Client: Which surface of the target does this binder cover? The target is a histidine kinase/HSP90-like ATPase domain-containing protein from Bacillota, and the design is an 85-residue minibinder.

Target: MKRENSESSDVSVFAENASFSEYSDFAAELPLISDYLTTVRLTTGGICAMRGIDVDYTEDIKVCVTEALLVLKRNGFARAKLLFAFSDGKISCRVLGVGKPVLREEKGDGLGEDEISFALLSALVEESRVKRDGETVAEIAFLA

Starting design: SAREFAGQDWSIDLLAYQARRHIHLYKLFQKSSGEAARAYRDEMYDILDLYDEKYQAQKAGFSEADRAIAESDLANVKRLGALVQ

Here is the predicted structure of the unmutated complex.
Amino acid sequence: MKRENSESSDVSVFAENASFSEYSDFAAELPLISDYLTTVRLTTGGICAMRGIDVDYTEDIKVCVTEALLVLKRNGFARAKLLFAFSDGKISCRVLGVGKPVLREEKGDGLGEDEISFALLSALVEESRVKRDGETVAEIAFLA
Amino acid sequence: SAREFAGQDWSIDLLAYQARRHIHLYKLFQKSSGEAARAYRDEMYDILDLYDEKYQAQKAGFSEADRAIAESDLANVKRLGALVQ
Repeated sequence: MKRENSESSDVSVFAENASFSEYSDFAAELPLISDYLTTVRLTTGGICAMRGIDVDYTEDIKVCVTEALLVLKRNGFARAKLLFAFSDGKISCRVLGVGKPVLREEKGDGLGEDEISFALLSALVEESRVKRDGETVAEIAFLA
Repeated sequence: SAREFAGQDWSIDLLAYQARRHIHLYKLFQKSSGEAARAYRDEMYDILDLYDEKYQAQKAGFSEADRAIAESDLANVKRLGALVQ
């Protein structure tokens, strides 16, 4: 009876990501190395300040962006795209792995680091999504 | 294991990130696993010690603006960390 598109998802975690379209107000592509993580964090801070986001929430958004990029690095990407879009007084962020991921031979932990990252995102921002290509995490998005 | 800071050359900015991350993980795990929460808190204190060591070693080379930022970041993380004692 009340079966809308948002309720027709077969997979509760990854059923819908239409709110994270290709549109962006700011876009950058970067190597996933530590110096560029710092650059992204400064950039994120500037974007949040431009949008009037308070200092404490800005720092949490910076944690989320950094966490997402490190998930992509752990999933074997050497480069990522970072997209910000502004709508309805909110900031959405998408980070996408660029190129073919290079699998590390022994990732040790198995379960844990990515799932911890996802739990952290869920705790810090209103909505988050993860998109996989096979078992590889290839995109993370969130709405702050 | 998942927190491999010892032996990695993290910048002070990324150490500030890690400290704030650990405070949030402490809060997240407090009710589900006190053991994990204590581990995140203990590691957060180690991260703050590393931050302090690295900042003091690099401080003379920072601009006044960069020193202000680094000290503000450290103060912010320490304030949040005091709430988890």

Consultant: A largely helical face that mixes charged and hydrophobic patches. From the binder's first helix, Asp13 pairs with target Arg41, Arg20 and His24 meet target Asp60, and Tyr17 and Arg21 meet target Glu67. All structures and binding outcomes here are computed, with no measurements behind them.

Client: The first round is R67Q/V77L/K78R, at third-helix positions with no lasting target contact. What is the net effect on binding?

Consultant: A predicted gain, so this becomes the best design so far. The new residues make no lasting contact either, leaving the gain unexplained.

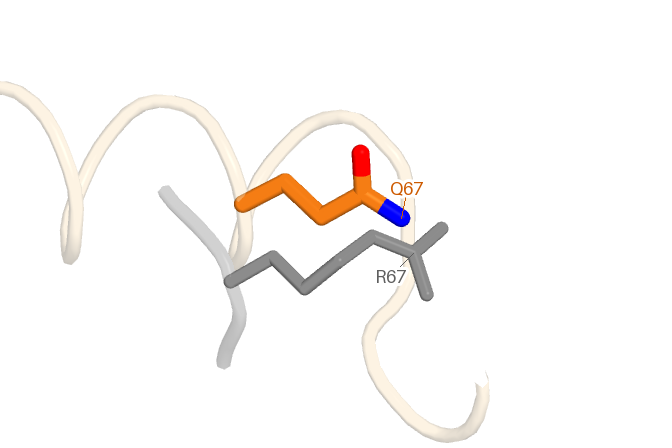
R67Q, with the old side chain gray and the new one orange; target residues, blue in close-ups, are too distant to appear. The close-ups each come from a single predicted structure, whose polar contacts are dashed; the text follows the consensus of the predictions, so the two can differ.

Client: Next is L14I/Y17F/Y40F. Leu14 touches target Ser34 and Tyr40 grazes target Ile116, while Tyr17 lies against target Arg41, Val63, Thr66 and Leu70 and hydrogen-bonds to Glu67. What is the prediction for target engagement?

Consultant: Probably no change, so these are not kept. Ile14 meets target Leu37, and Phe40 rests on Ile116. Phe17 loses the hydrogen bond but retains most of the packing, suggesting that the hydroxyl is dispensable here.

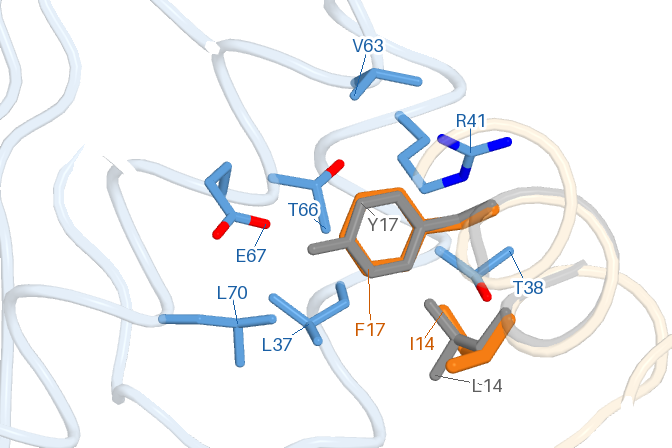
Y17F and L14I, with target Leu37, Val63, Glu67 and Leu70.

Client: Could Y26H, at a first-helix position without a steady target partner, boost binding?

Consultant: Yes, a boost is predicted, and His26 joins the best design so far. It has no steady partner either, but the pose shifts: binder Ser1 hydrogen-bonds to target Glu113, and binder Glu4 pairs with target Arg74, while Leu14, Tyr17 and Arg21 give up some packing. The benefit seems indirect.

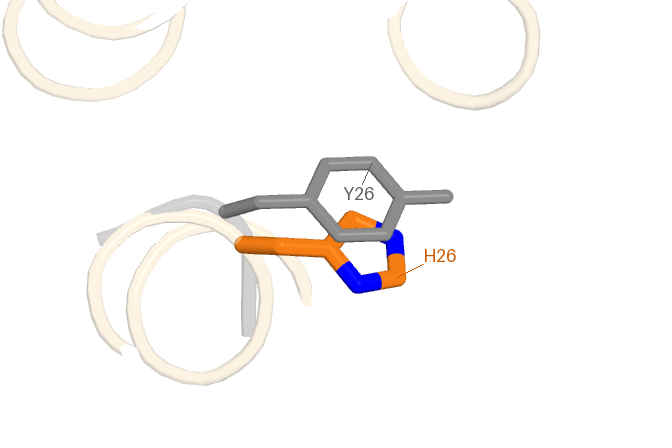
Y26H, with no target residue near enough to show.

Client: Binder Arg20 forms salt bridges with target Asp56 and Asp60 and lies along Glu59 and Val63. True or false: R20A would favor binding.

Consultant: False; predicted binding is about the same, and Arg20 stays. Alanine only brushes target Val63. The salt bridges may earn little beyond the cost of pulling water away from their charges.

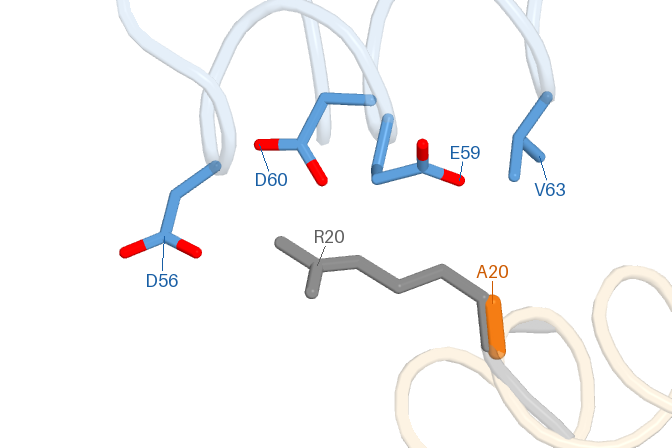
R20A, facing target Asp56, Glu59, Asp60 and Val63.

Client: Y17V/R20K/R21W replaces that arginine along with Tyr17 and Arg21, which share target Glu67 and touch Val63 and Leu120 respectively. Upgrade or downgrade?

Consultant: A large predicted downgrade, with no reliable placement of the binder. Since position 20 tolerates alanine, the lost ring at 17 or lost charge at 21 is the likelier cause.

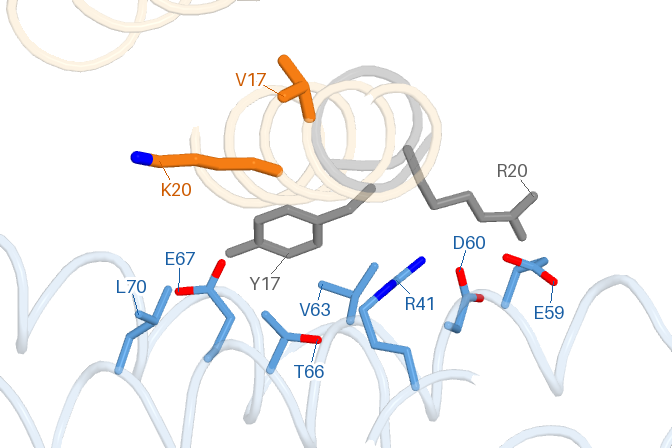
R20K and Y17V overlaid on the earlier pose, near target Asp60, Val63 and Glu67.

Client: Ala39, on the binder's second helix, touches target Leu111. What is the net effect of A39I?

Consultant: None is predicted, so alanine stays. Ile39 reaches target Ile116 instead, perhaps trading one hydrophobic contact for an equivalent one.

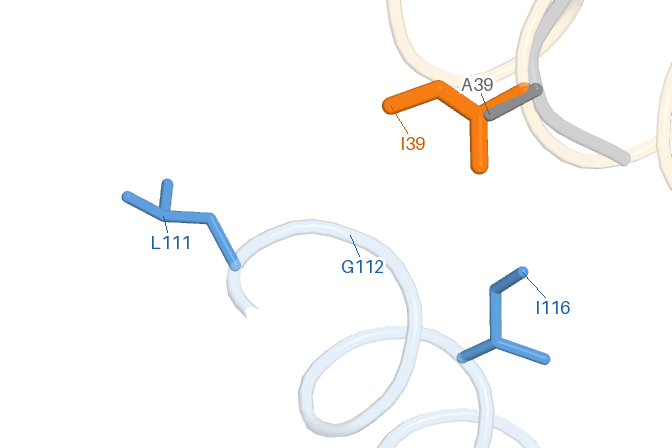
A39I, beside target Leu111, Gly112 and Ile116.

Client: In Q8E/N76E/L83Q, only Gln8 has a steady partner, hydrogen-bonding to target Ser34. What consequence do you expect for engagement?

Consultant: Probably no change in modelled engagement, and nothing is carried forward. Glu8 keeps the bond, plausibly because both side chains can accept one, and the other two remain uninvolved.

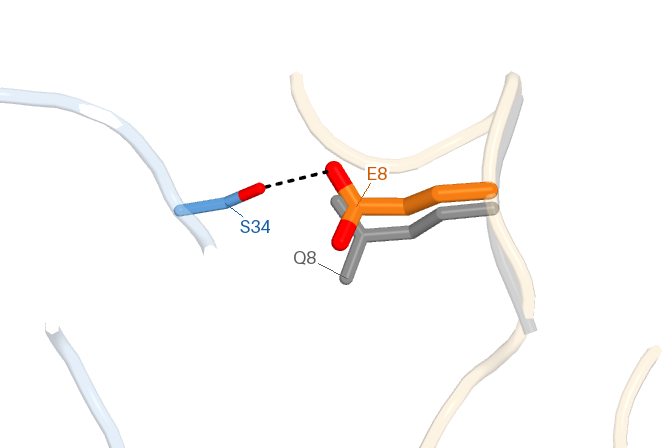
Q8E, next to target Ser34.

Client: Could H24N/D46L/R78K strengthen binding? His24 hydrogen-bonds to target Asp60 and touches Leu124; the others lack regular contacts.

Consultant: No, it is predicted to reduce binding. Asn24 keeps both partners, but binder Ser1 and Glu4 lose target Glu113 and Arg74 as some older packing returns. That loss may matter, though no single change can be blamed.

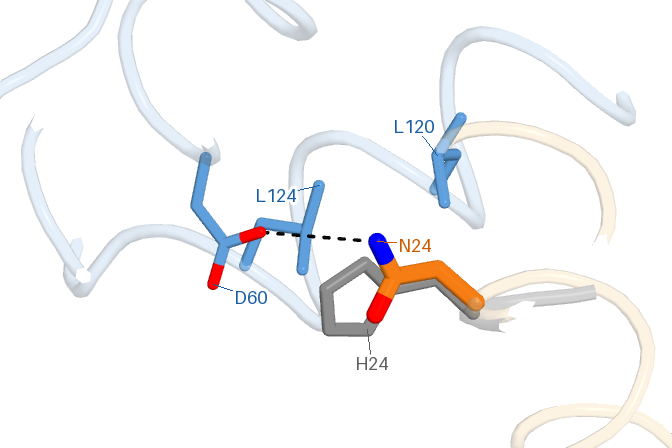
H24N, with target Asp60, Leu120 and Leu124.

Client: Binder Phe5 covers target Ser34, Leu37 and Leu70, Arg21 pairs with target Glu67, and Leu28 touches target Ala119 and Leu120. True or false: F5I/R21Q/L28I would favor binding.

Consultant: False; it is expected to disfavor binding. Ile5 disengages, Gln21 reduces the salt bridge to a hydrogen bond, and Ile28 meets target Leu120 and Ala123. The pose shifts, releasing binder Ser1 and Glu4, so a looser N-terminal loop may contribute.

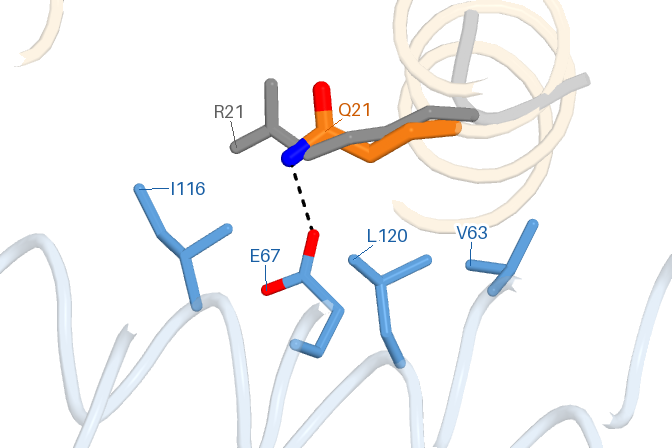
R21Q, among target Val63, Glu67, Ile116 and Leu120.

Client: Binder Ala36 only grazes target Leu111. Is A36G an upgrade or a downgrade?

Consultant: A predicted downgrade. Gly36 has no lasting contact, binder Ala39 loses target Leu111, and Ser1 loses target Glu113, despite new contacts elsewhere. Flexible glycine may destabilize the second helix.

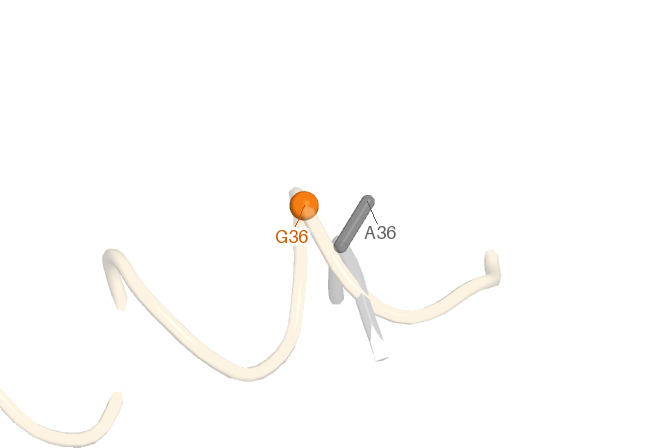
A36G, with the old binder overlaid on the new pose and no target residue in range.

Client: What is the net effect of E4H/F5L/D13F? Glu4 pairs with target Arg74, Phe5 covers the target's Leu37 patch, and Asp13 bonds to target Thr38 and Arg41.

Consultant: A net loss in computed binding. His4 touches Arg74 and hydrogen-bonds to target Glu113, Leu5 hardly reaches its patch, and Phe13 lies against target Thr38, Arg41 and Leu42. The new packing apparently cannot replace the salt bridges and the ring at 5.

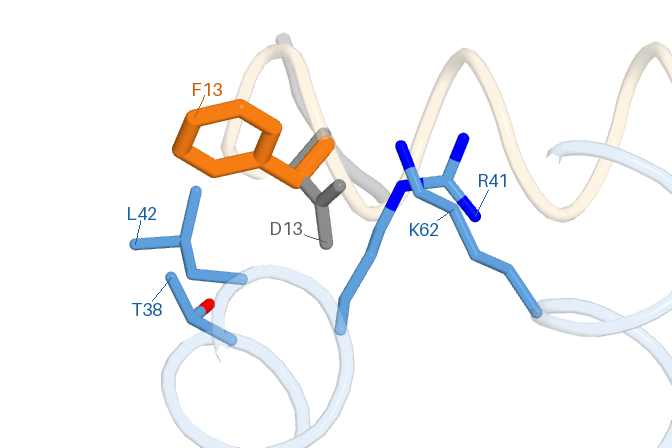
D13F, with target Thr38, Arg41, Leu42 and Lys62.

Client: E4H/Q8G/Y17T replaces residues bonded to target Arg74, Ser34 and Glu67 respectively. What is the prediction for engagement?

Consultant: Probably much weaker engagement. His4 and Gly8 hold no steady contact, and Thr17 retains only target Val63 in a shifted pose. Threonine is likely too small to fill the ring's place, although the loop changes may share the blame.

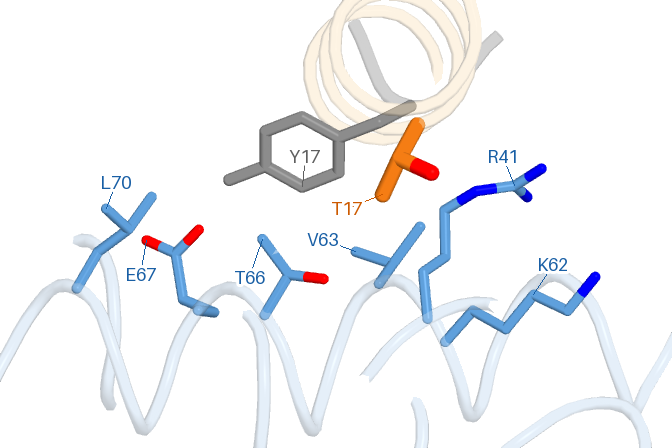
Y17T, facing target Arg41, Val63, Thr66 and Glu67.

Client: Could Q8A/D13N/R21Q boost binding? Gln8 bonds to target Ser34, while Asp13 and Arg21 form salt bridges with target Arg41 and Glu67.

Consultant: No, predicted binding falls sharply, and no trustworthy pose emerges. Neutral amides cannot form salt bridges, so removing both charges may cost the first helix its alignment on the target.

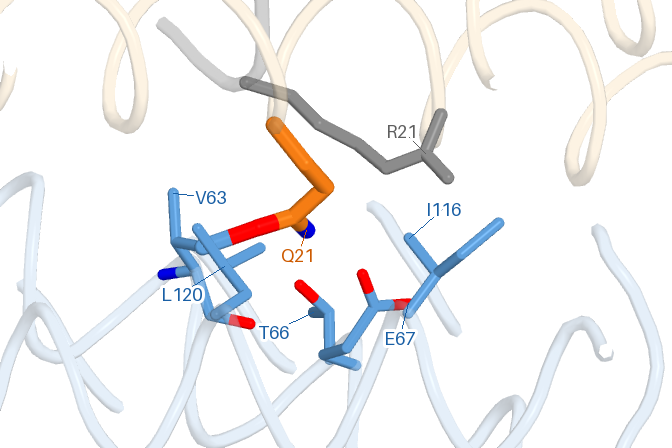
R21Q, with target Val63, Thr66, Glu67 and Leu120.

Client: Binder Ser1 bonds to target Glu113, Phe5 sits on the Leu37 patch, and Glu35 touches target Gly110. True or false: S1R/F5Y/E35M would favor binding.

Consultant: False; modelled binding weakens. Arg1 gains a salt bridge with Glu113, but Tyr5 merely skims the patch and Met35 disengages. The added hydroxyl may suit that mostly hydrophobic spot poorly.

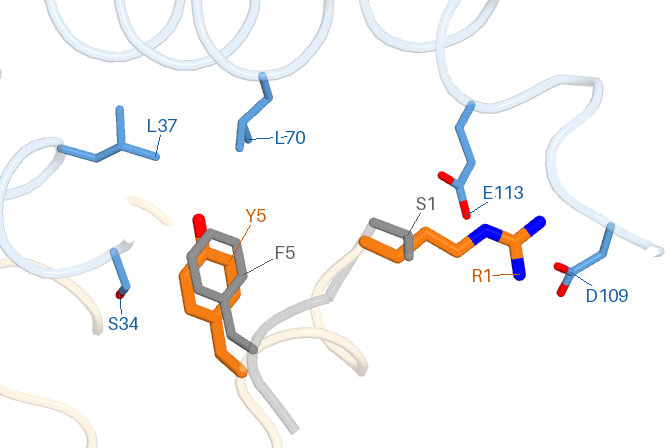
S1R and F5Y, near target Ser34, Leu37, Leu70 and Glu113.

Client: A39V returns to the binder alanine against target Leu111. Upgrade or downgrade?

Consultant: Neither; the prediction is a sideways move, and Ala39 remains. Valine touches target Leu111 and Ile116, but binder Tyr40 loses Ile116. As with isoleucine, extra bulk seems mainly to redistribute packing.

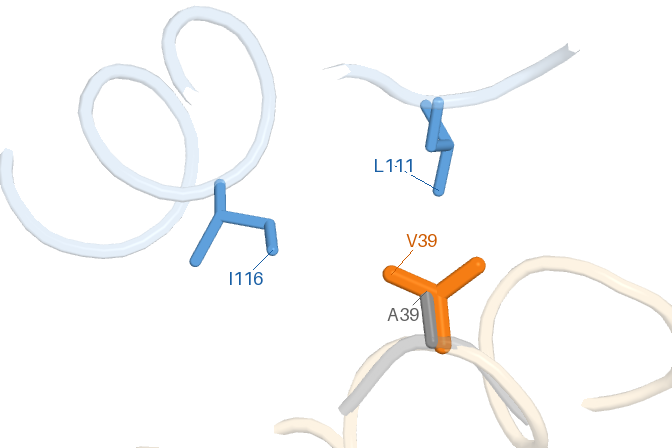
A39V, beside target Leu111 and Ile116.

Client: What is the net effect of F5L/R21N/A36I? Phe5 covers the Leu37 patch, Arg21 meets target Glu67 and Leu120, and Ala36 brushes target Leu111.

Consultant: A large predicted loss, without a dependable pose to inspect. Short, neutral asparagine probably cannot do arginine's job, but the other changes could also contribute.

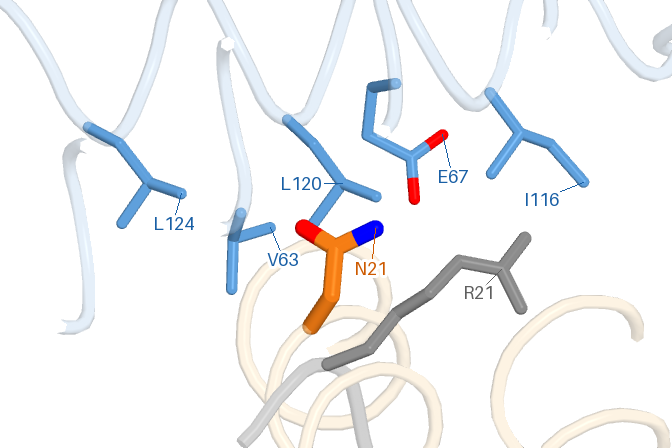
R21N overlaid on the earlier pose, near target Val63, Glu67 and Leu120.

Client: F5Y/R20Q/H24N alters the ring on that patch and both binder partners of target Asp60. What is predicted for engagement?

Consultant: Probably far weaker engagement. Gln20 and Asn24 still hydrogen-bond to Asp60, but Tyr5 makes only glancing contact and binder Arg21 leaves target Leu120. Poorer packing may contribute, though the contacts do not fully explain so large a drop.

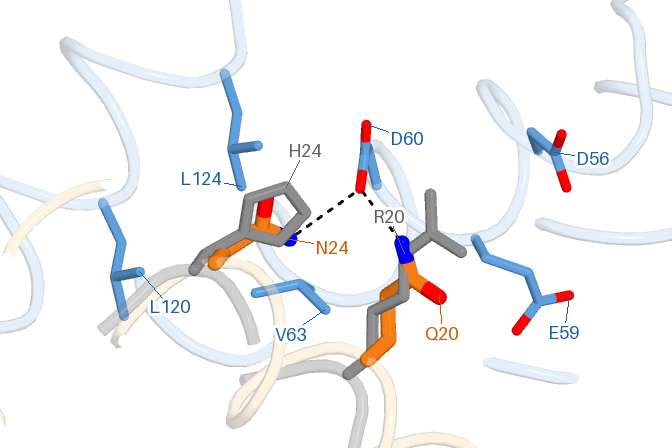
R20Q and H24N, with target Glu59, Asp60, Val63 and Leu124.

Client: Could D13E/Y17I/L25E improve binding? Asp13 bonds to target Thr38 and Arg41, Tyr17 lies over target Val63 and Thr66, and Leu25 touches target Leu120.

Consultant: No, it is predicted to reduce binding greatly, and the binder's placement becomes uncertain. Plausible causes are a longer acid at 13, the missing ring at 17 and a charge facing hydrophobic Leu120.

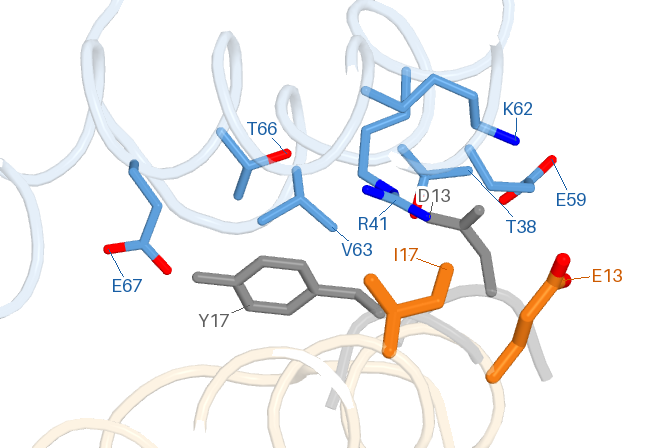
Y17I and D13E overlaid on the earlier pose, near target Thr38, Arg41, Val63 and Glu67.

Client: Which design comes out best overall?

Consultant: The one from the third round, carrying Y26H/R67Q/V77L/K78R. It has a confidently modelled interface and is predicted to bind far better than the start, although none of those residues steadily touches the target.

Final design: SAREFAGQDWSIDLLAYQARRHIHLHKLFQKSSGEAARAYRDEMYDILDLYDEKYQAQKAGFSEADQAIAESDLANLRRLGALVQ

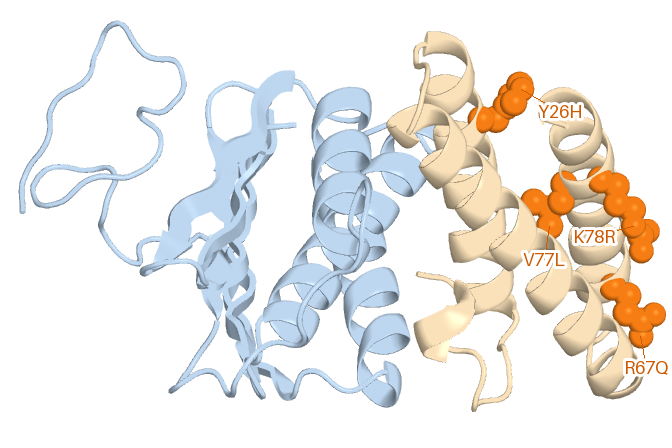
The final complex, with the target pale blue, the binder pale orange and side chains that differ from the start as orange spheres.

Client: So what does this target want from a binder?

Consultant: The predictions favor a helix with a short acid at 13 for target Thr38 and Arg41, an aromatic ring at 17 over target Val63 and Thr66, and arginine at 21 for target Glu67. Further along, they favor keeping histidine at 24 by target Asp60 and leucines at 25 and 28 against target Leu120. In the binder's N-terminal loop, they favor Phe5 on target Leu37 and Leu70, with Ser1 and Glu4 reaching target Glu113 and Arg74. Most of this rests on combined changes, so each position's share is uncertain.

Single changes suggest that binder Arg20 is dispensable, that bulk at 39 adds nothing, and that positions outside the interface, such as 26, deserve attention. The predictions argue against glycine at 36 and against combinations that replace Phe5 or His24, remove the ring at 17, neutralize 13 or 21, or put a charge at 25.